Mutations in a minibinder against a DUF4398 domain protein

The target was a DUF4398 domain-containing protein from Pseudomonadota.

Target sequence: MREPTASLFYLRNDMTTLRAIALTGFSVFVTCIAGCAQTKPPLAEMQEASRRVETARDAGASTYAPSELRAAQERLGQARAAMKQEDYDQAAQLADEARVAGELAQAKTRLGKARERVDARTRENAQLRSDLSVPAEPKQEGFQ

Starting binder sequence: SRSLREKIERFNKFLAEHGGDTDEAVEIFLEVLFSRSLSESSDHYDGEDDEEDEEFYEEMLEEILEVLEAEQRLRRRQQS

Structure prediction before any mutation:
Amino acid sequence: MREPTASLFYLRNDMTTLRAIALTGFSVFVTCIAGCAQTKPPLAEMQEASRRVETARDAGASTYAPSELRAAQERLGQARAAMKQEDYDQAAQLADEARVAGELAQAKTRLGKARERVDARTRENAQLRSDLSVPAEPKQEGFQ
Amino acid sequence: SRSLREKIERFNKFLAEHGGDTDEAVEIFLEVLFSRSLSESSDHYDGEDDEEDEEFYEEMLEEILEVLEAEQRLRRRQQS
């Protein structure tokens, strides 16, 4: 009871400290909420991405576009990991990237198959020219 | 022939937007055009399957353009 002034000073410091704690606690609380904020799970986007990557693989992308297929599968795996952590904004973004990467893998697979058709046609044309234009004789190295 | 010109215009538009970077699909596009030119040089097949040959090369060029355009879409998404 001898120091009422010290008690009042202590209470006024507590008021300042309480405001600082409240502001700091509010900031931390808002940060936690923002860090844990969730949108709806992007189930349609995840399904579409998985379907596109599977379609590319079934078309033969492991043979014709292996790097592009691997990139698509990696993005899809990252999207699934984001889904498990309930980071649905990131999961949707990664799923969209996986979908487009799967489309690229499929397009390159179709191109690779078409390139084989061109190569086969080139060999056929060379065989036809050989059959029509039989070399005279200067290329018979076996008689040397 | 008009369908081929449209594909060449799409190809040139792609090159103008991307500055002529070397891309495997660009090289294959040029190889297919060259292969088509060689096929036209062979005149002793002029009455045969010219329409089928032209459709074959146009189909090839379309698939190459799909690759180029898919690559462009992927780059745009990754730049966001």
């Amino acid at each position: 009871m001898r120091e009422p002034t010290a008690s009042l000073f202590y209470l006024r410091n507590d008021m300042t400290t309480l405001r600082a704690i409240a502001l700091t606690g509010f900031s931390v609380f808002v940060t936690c909420i923002a860090g844990c904020a969730q949108t709806k799970p992007p189930l349609a986007e995840m399904q579409e991405a998985s379907r596109r990557v599977e379609t590319a693989r079934d078309a033969g992308a492991s043979t014709y576009a292996p790097s592009e297929l691997r990139a698509a599968q990696e993005r899809l795996g990252q999207a699934r990991a984001a889904m498990k952590q309930e980071d649905y904004d990131q999961a949707a973004q990664l799923a969209d990237e996986a979908r487009v990467a799967g489309e690229l893998a499929q397009a390159k697979t179709r191109l690779g198959k078409a390139r084989e058709r061109v190569d086969a046609r080139t060999r056929e044309n060379a065989q036809l020219r050989s059959d029509l234009s039989v070399p005279a004789e200067p290329k018979q190295e076996g008689f040397q | 022939s008009r369908s081929l010109r449209e594909k060449i215009e799409r190809f040139n538009k792609f090159l103008a937007e991307h500055g002529g970077d070397t891309d495997e699909a660009v090289e294959i596009f040029l190889e297919v055009l060259f292969s088509r030119s060689l096929s036209e040089s062979s005149d002793h097949y002029d009455g045969e399957d010219d329409e089928e040959d032209e459709e074959f090369y146009e189909e090839m060029l379309e698939e190459i353009l799909e690759v180029l355009e898919a690559e462009q879409r992927l780059r745009r998404r990754q730049q966001s």

All structures and binding effects here were computed, not measured, and may be mistaken.

The first candidate put methionine in place of Leu74, in the binder's third helix, and the model said this weakened the interface. The leucine had rested against the target's Val100 and Ala101. A more flexible side chain may have suited that patch less well, but the candidate could not be placed reliably enough to tell. The starting design remained the parent.

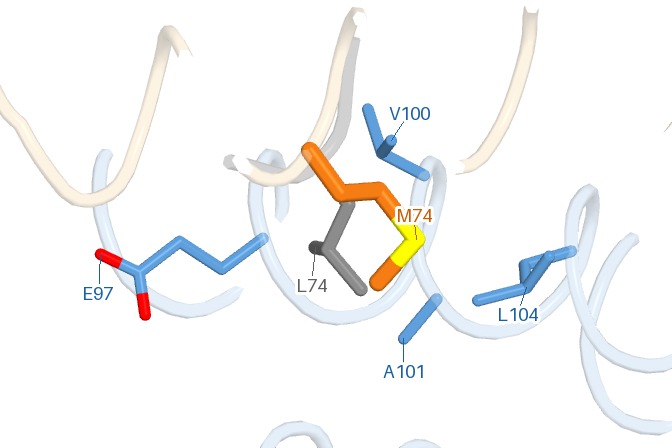
Methionine (orange) in place of binder Leu74 (gray), overlaid on the parent's pose, with target Glu97, Val100, Ala101 and Leu104 in blue. Dashes in these pictures mark polar contacts in a single prediction; the text goes by what most predictions agree on, which may be fewer bonds.

With tryptophan introduced in place of Val67, in the same helix, the predicted verdict was impaired binding. The valine had nestled among the target's Ala107, Lys108 and Leu111. No dependable pose emerged, so I could only infer that the indole was too bulky there.

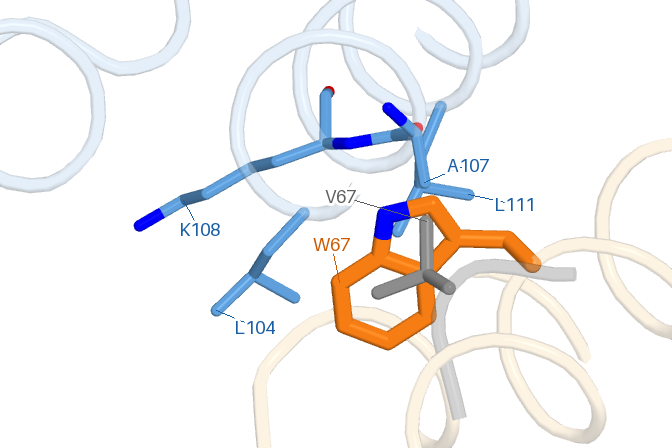
Tryptophan in place of binder Val67, with target Leu104, Ala107, Lys108 and Leu111.

Were isoleucine adopted in place of Tyr45, in a binder loop, the target was expected to be held about as tightly. The tyrosine had only grazed the target's Leu128, so there was probably little to lose. The new pose was uncertain, and the mutation was not kept.

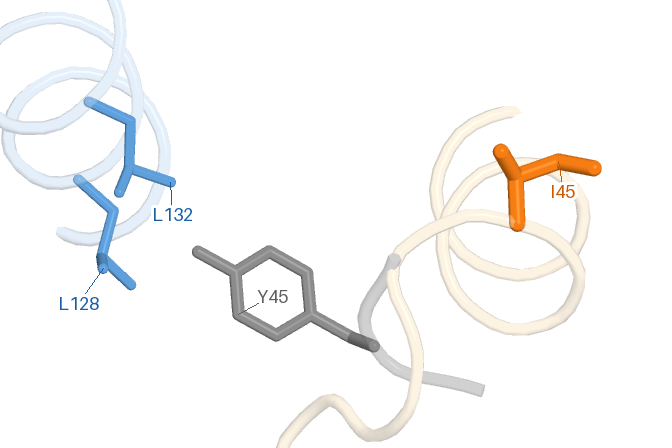
Isoleucine in place of binder Tyr45, overlaid on the parent's pose, with target Leu128 and Leu132.

Phenylalanine in place of Ile64, within the binder's third helix, disfavored predicted binding. The isoleucine had leaned on the target's Leu111. A rigid ring may have fitted that space poorly, though there was no trustworthy structure to confirm it.

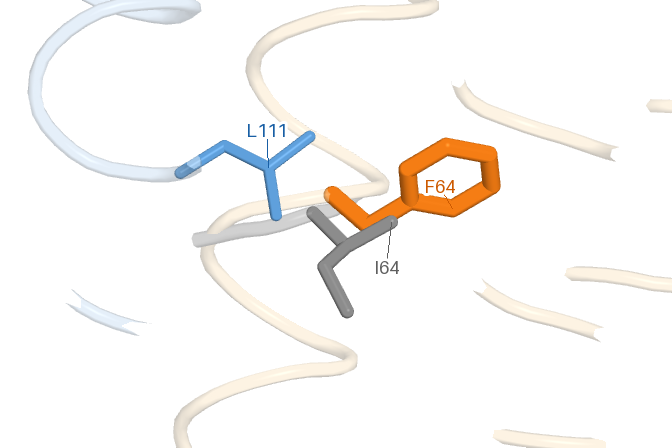
Phenylalanine in place of binder Ile64, with target Leu111.

The model said glutamate in place of the binder's Val67 weakened the interface. The target's nearby Lys108 might have offered a charge partner, but the carboxylate would presumably have been partly buried against target Ala107 and Leu111. Although this pose was also unreliable, the glutamate and tryptophan results together suggested a site for something small and nonpolar.

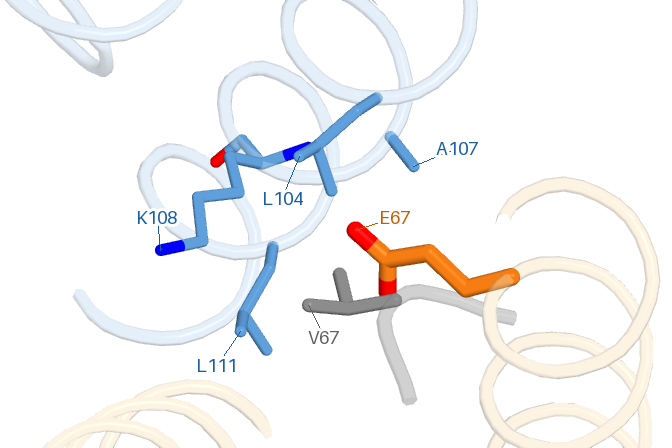
Glutamate in place of binder Val67, overlaid on the parent's pose, with target Leu104, Ala107, Lys108 and Leu111.

When threonine was introduced in place of Ile28, in the binder's second helix, the computed verdict was essentially no change. Isoleucine had touched the target's Leu111 and Arg115, whereas threonine reached only Arg115. Binder Glu31 lost its salt bridge to that arginine while binder Asp23 gained one to target Lys108, perhaps evening the balance. The parent stayed as it was.

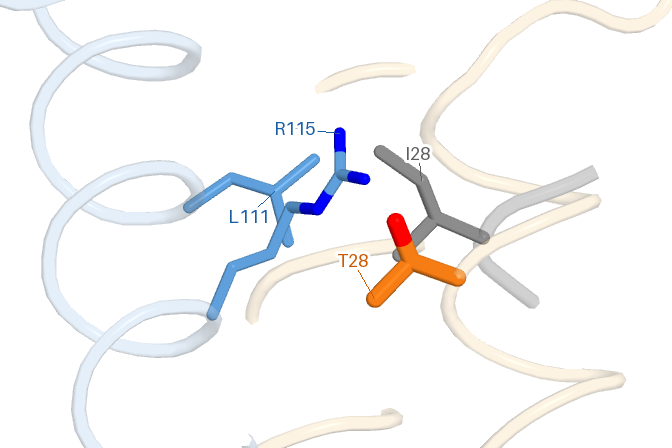
Threonine in place of binder Ile28, with target Leu111 and Arg115.

Were asparagine adopted in place of Glu59, in the binder's third helix, the predicted grip on the target would be much the same. The glutamate's salt bridge to target Arg117 disappeared, and asparagine found no lasting partner. That ion pair apparently contributed little, as is common on protein surfaces. The parent kept its glutamate.

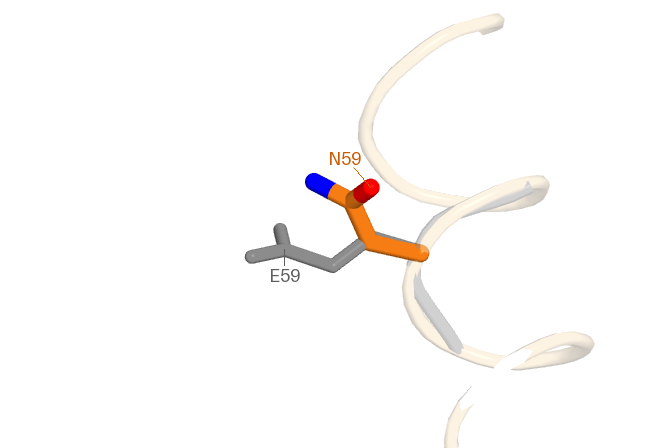
Asparagine in place of binder Glu59, with the parent overlaid on the new pose and no target residue near enough to draw.

Aspartate in place of Leu38, in the binder's second helix, had a roughly neutral influence on modelled binding and was not retained. The leucine had just brushed target Arg129, and aspartate made no persistent contact. Binder Ile28 also came away from target Leu111, at little apparent cost.

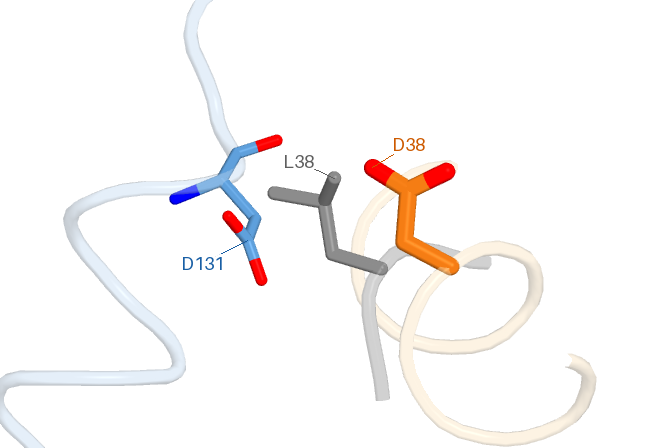
Aspartate in place of binder Leu38, with the parent overlaid on the new pose and target Asp131 drawn.

According to the model, leucine in place of Glu66, in the binder's third helix, weakened the interface. The glutamate had only skimmed the target's Ala107 and Arg110, and the candidate had no well-defined pose, so the contacts did not explain the loss.

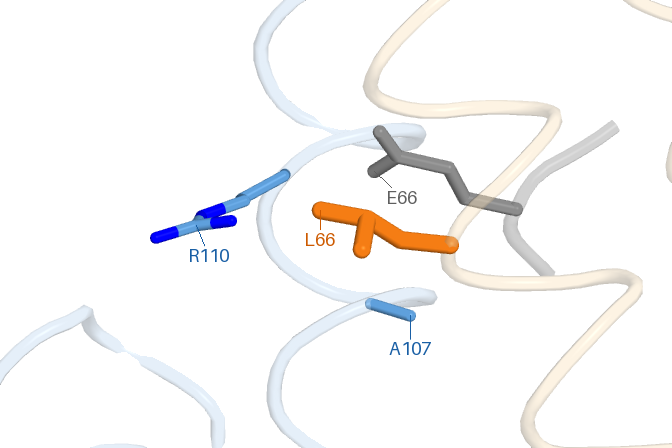
Leucine in place of binder Glu66, with target Ala107 and Arg110.

With tyrosine introduced in place of the binder's Leu74, the predicted verdict was improved binding. Tyrosine preserved the packing against target Val100 and Ala101 and extended it to Leu104. Since methionine had fared worse here, the gain probably came from a broad, rigid ring covering the patch, and not from hydrophobicity alone. This candidate became the parent.

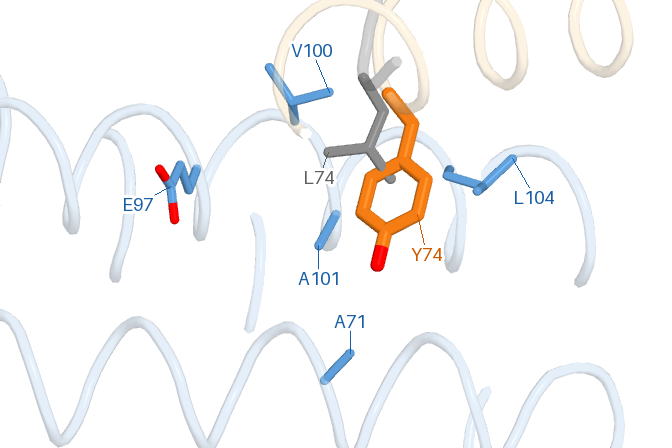
Tyrosine in place of binder Leu74, with target Ala71, Glu97, Val100, Ala101 and Leu104.

Were alanine adopted in place of Arg77, near the end of the binder's third helix, the target was expected to be held more tightly. The arginine had lain against target Asp96 and Val100 and formed a salt bridge with the aspartate, but it also sat close to the target's positive Arg99. Alanine settled against target Glu97, while binder Met60 gained contact with target Leu111 and Arg115. Relief of repulsion, or better seating of the helix, may have outweighed the lost bridge. The mutation was carried forward with Tyr74.

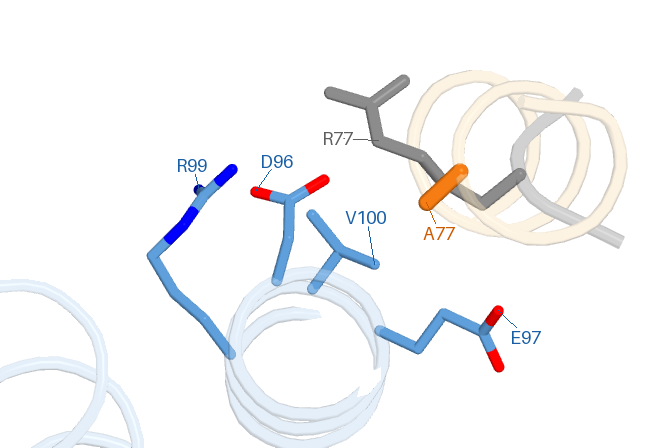
Alanine in place of binder Arg77, with target Asp96, Glu97, Arg99 and Val100.

Glutamate in place of Met60, within the same helix, disfavored predicted binding. Methionine had spanned the target's Leu111, Ala114, Arg115 and Val118, while glutamate kept only Ala114 and Val118. A new contact between binder Tyr57 and target Val118 did not compensate, probably because the mutation both reduced packing and put a charge on a largely nonpolar surface.

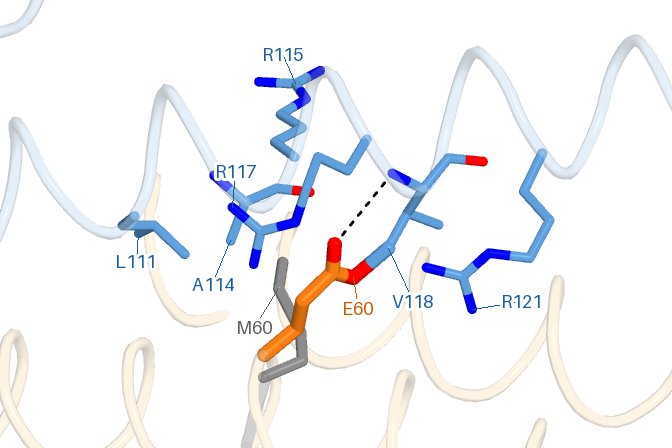
Glutamate in place of binder Met60, with target Leu111, Ala114, Arg115, Arg117, Val118 and Arg121.

The model said leucine in place of Asp53, early in the binder's third helix, greatly strengthened the interface. Aspartate had formed a salt bridge with target Arg121, and leucine instead packed against that arginine and target Val118. Asp50, in a binder loop, took over the bridge and hydrogen-bonded to target Asn125, while binder Tyr57 met target Val118. The design thus seemed to gain nonpolar packing without giving up the charge pairing. This became the new parent.

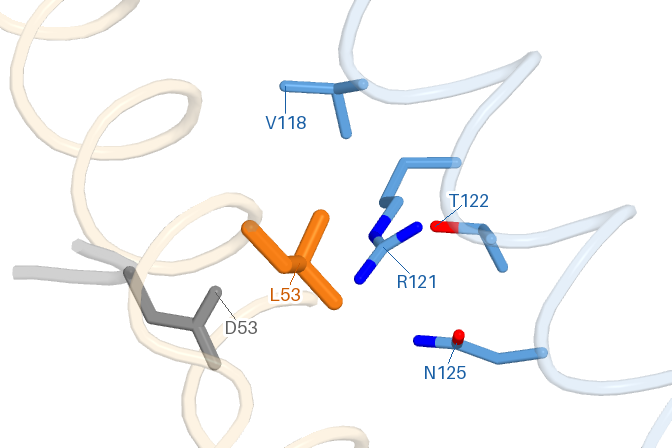
Leucine in place of binder Asp53, with target Val118, Arg121, Thr122 and Asn125.

When leucine was introduced in place of Gln78, at the other end of that helix, the computed verdict was severely impaired binding. Glutamine had scarcely reached target Glu97, whereas leucine pressed against this charged residue. Far away, binder Asp50 lost target Arg121 and Asn125, and binder Leu53 left target Val118. I suspected that a poor match at one end had shifted the whole helix.

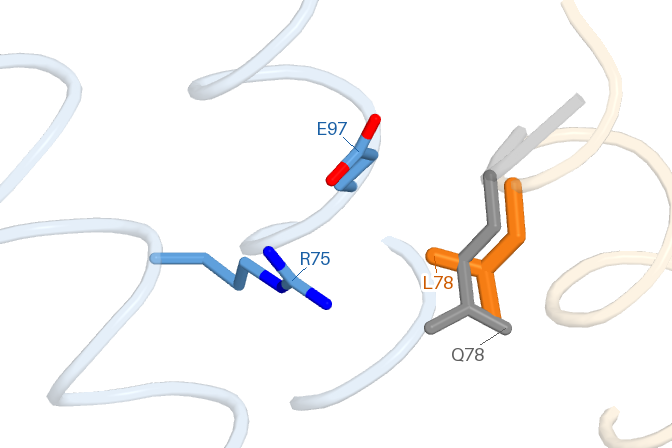
Leucine in place of binder Gln78, with target Arg75 and Glu97.

Were alanine adopted in place of Arg73, also in the binder's third helix, the target was predicted to be held far more weakly. The salt bridge to target Glu103 vanished, leaving only a glancing contact with target Val100. Binder Asp50 and Leu53 suffered the same distant losses as in the previous candidate, suggesting that this bridge helped keep the helix aligned.

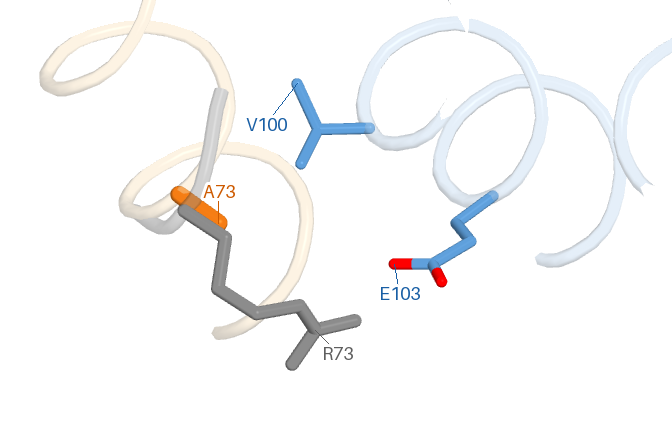
Alanine in place of binder Arg73, with target Val100 and Glu103.

Phenylalanine in place of Leu38, in the binder's second helix, was about neutral for predicted binding. Neither side chain engaged the target consistently, which fitted the earlier indifference to aspartate here, and the parent was retained.

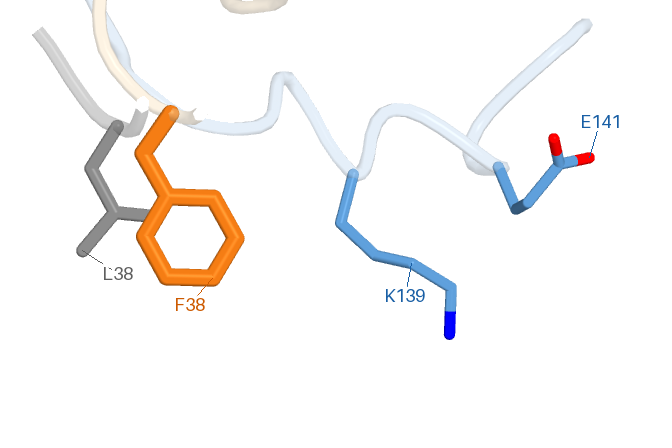
Phenylalanine in place of binder Leu38, with target Lys139 and Glu141.

The best design combined leucine in place of Asp53, tyrosine in place of Leu74 and alanine in place of Arg77. It was predicted to bind far better than the starting design, with a confidently modelled interface.

Final binder sequence: SRSLREKIERFNKFLAEHGGDTDEAVEIFLEVLFSRSLSESSDHYDGEDDEELEEFYEEMLEEILEVLEAEQRYRRAQQS

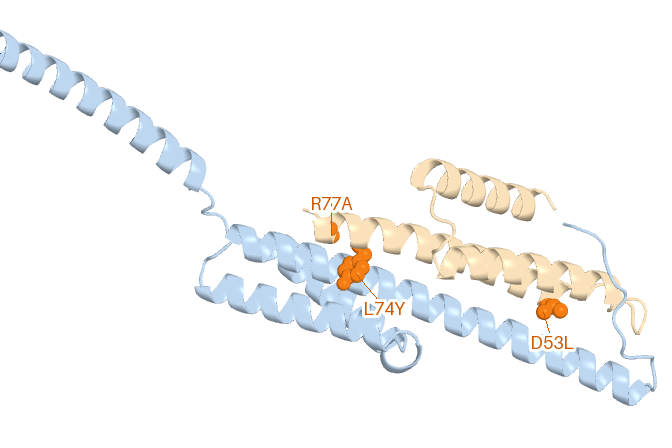
The final complex, with the target pale blue, the binder pale orange and the side chains that differ from the start as orange spheres.

Against this target, the predictions favored a binder helix laying a mostly nonpolar stripe along the target's helical surface from Glu97 to Arg121. On the binder, that meant leucine at 53, a long nonpolar side chain at 60, compact branched ones at 64 and 67, an aromatic ring at 74 and a small neutral residue at 77. Binder Phe56, Tyr57 and Ala70 added packing, and Glu63 and Glu71 paired with target Arg110 and Lys108, respectively, though none of these was varied. The predictions also favored a positive charge at binder position 73 facing target Glu103, and appeared to reward binder Asp50 reaching target Arg121 and Asn125. Binder positions 28, 38, 45 and 59 tolerated what was tried. The changes to avoid, as modelled, were bulky rings at 64 or 67, negative charge at 60 or 67, methionine at 74, leucine at 66 or 78, and loss of the arginine at 73.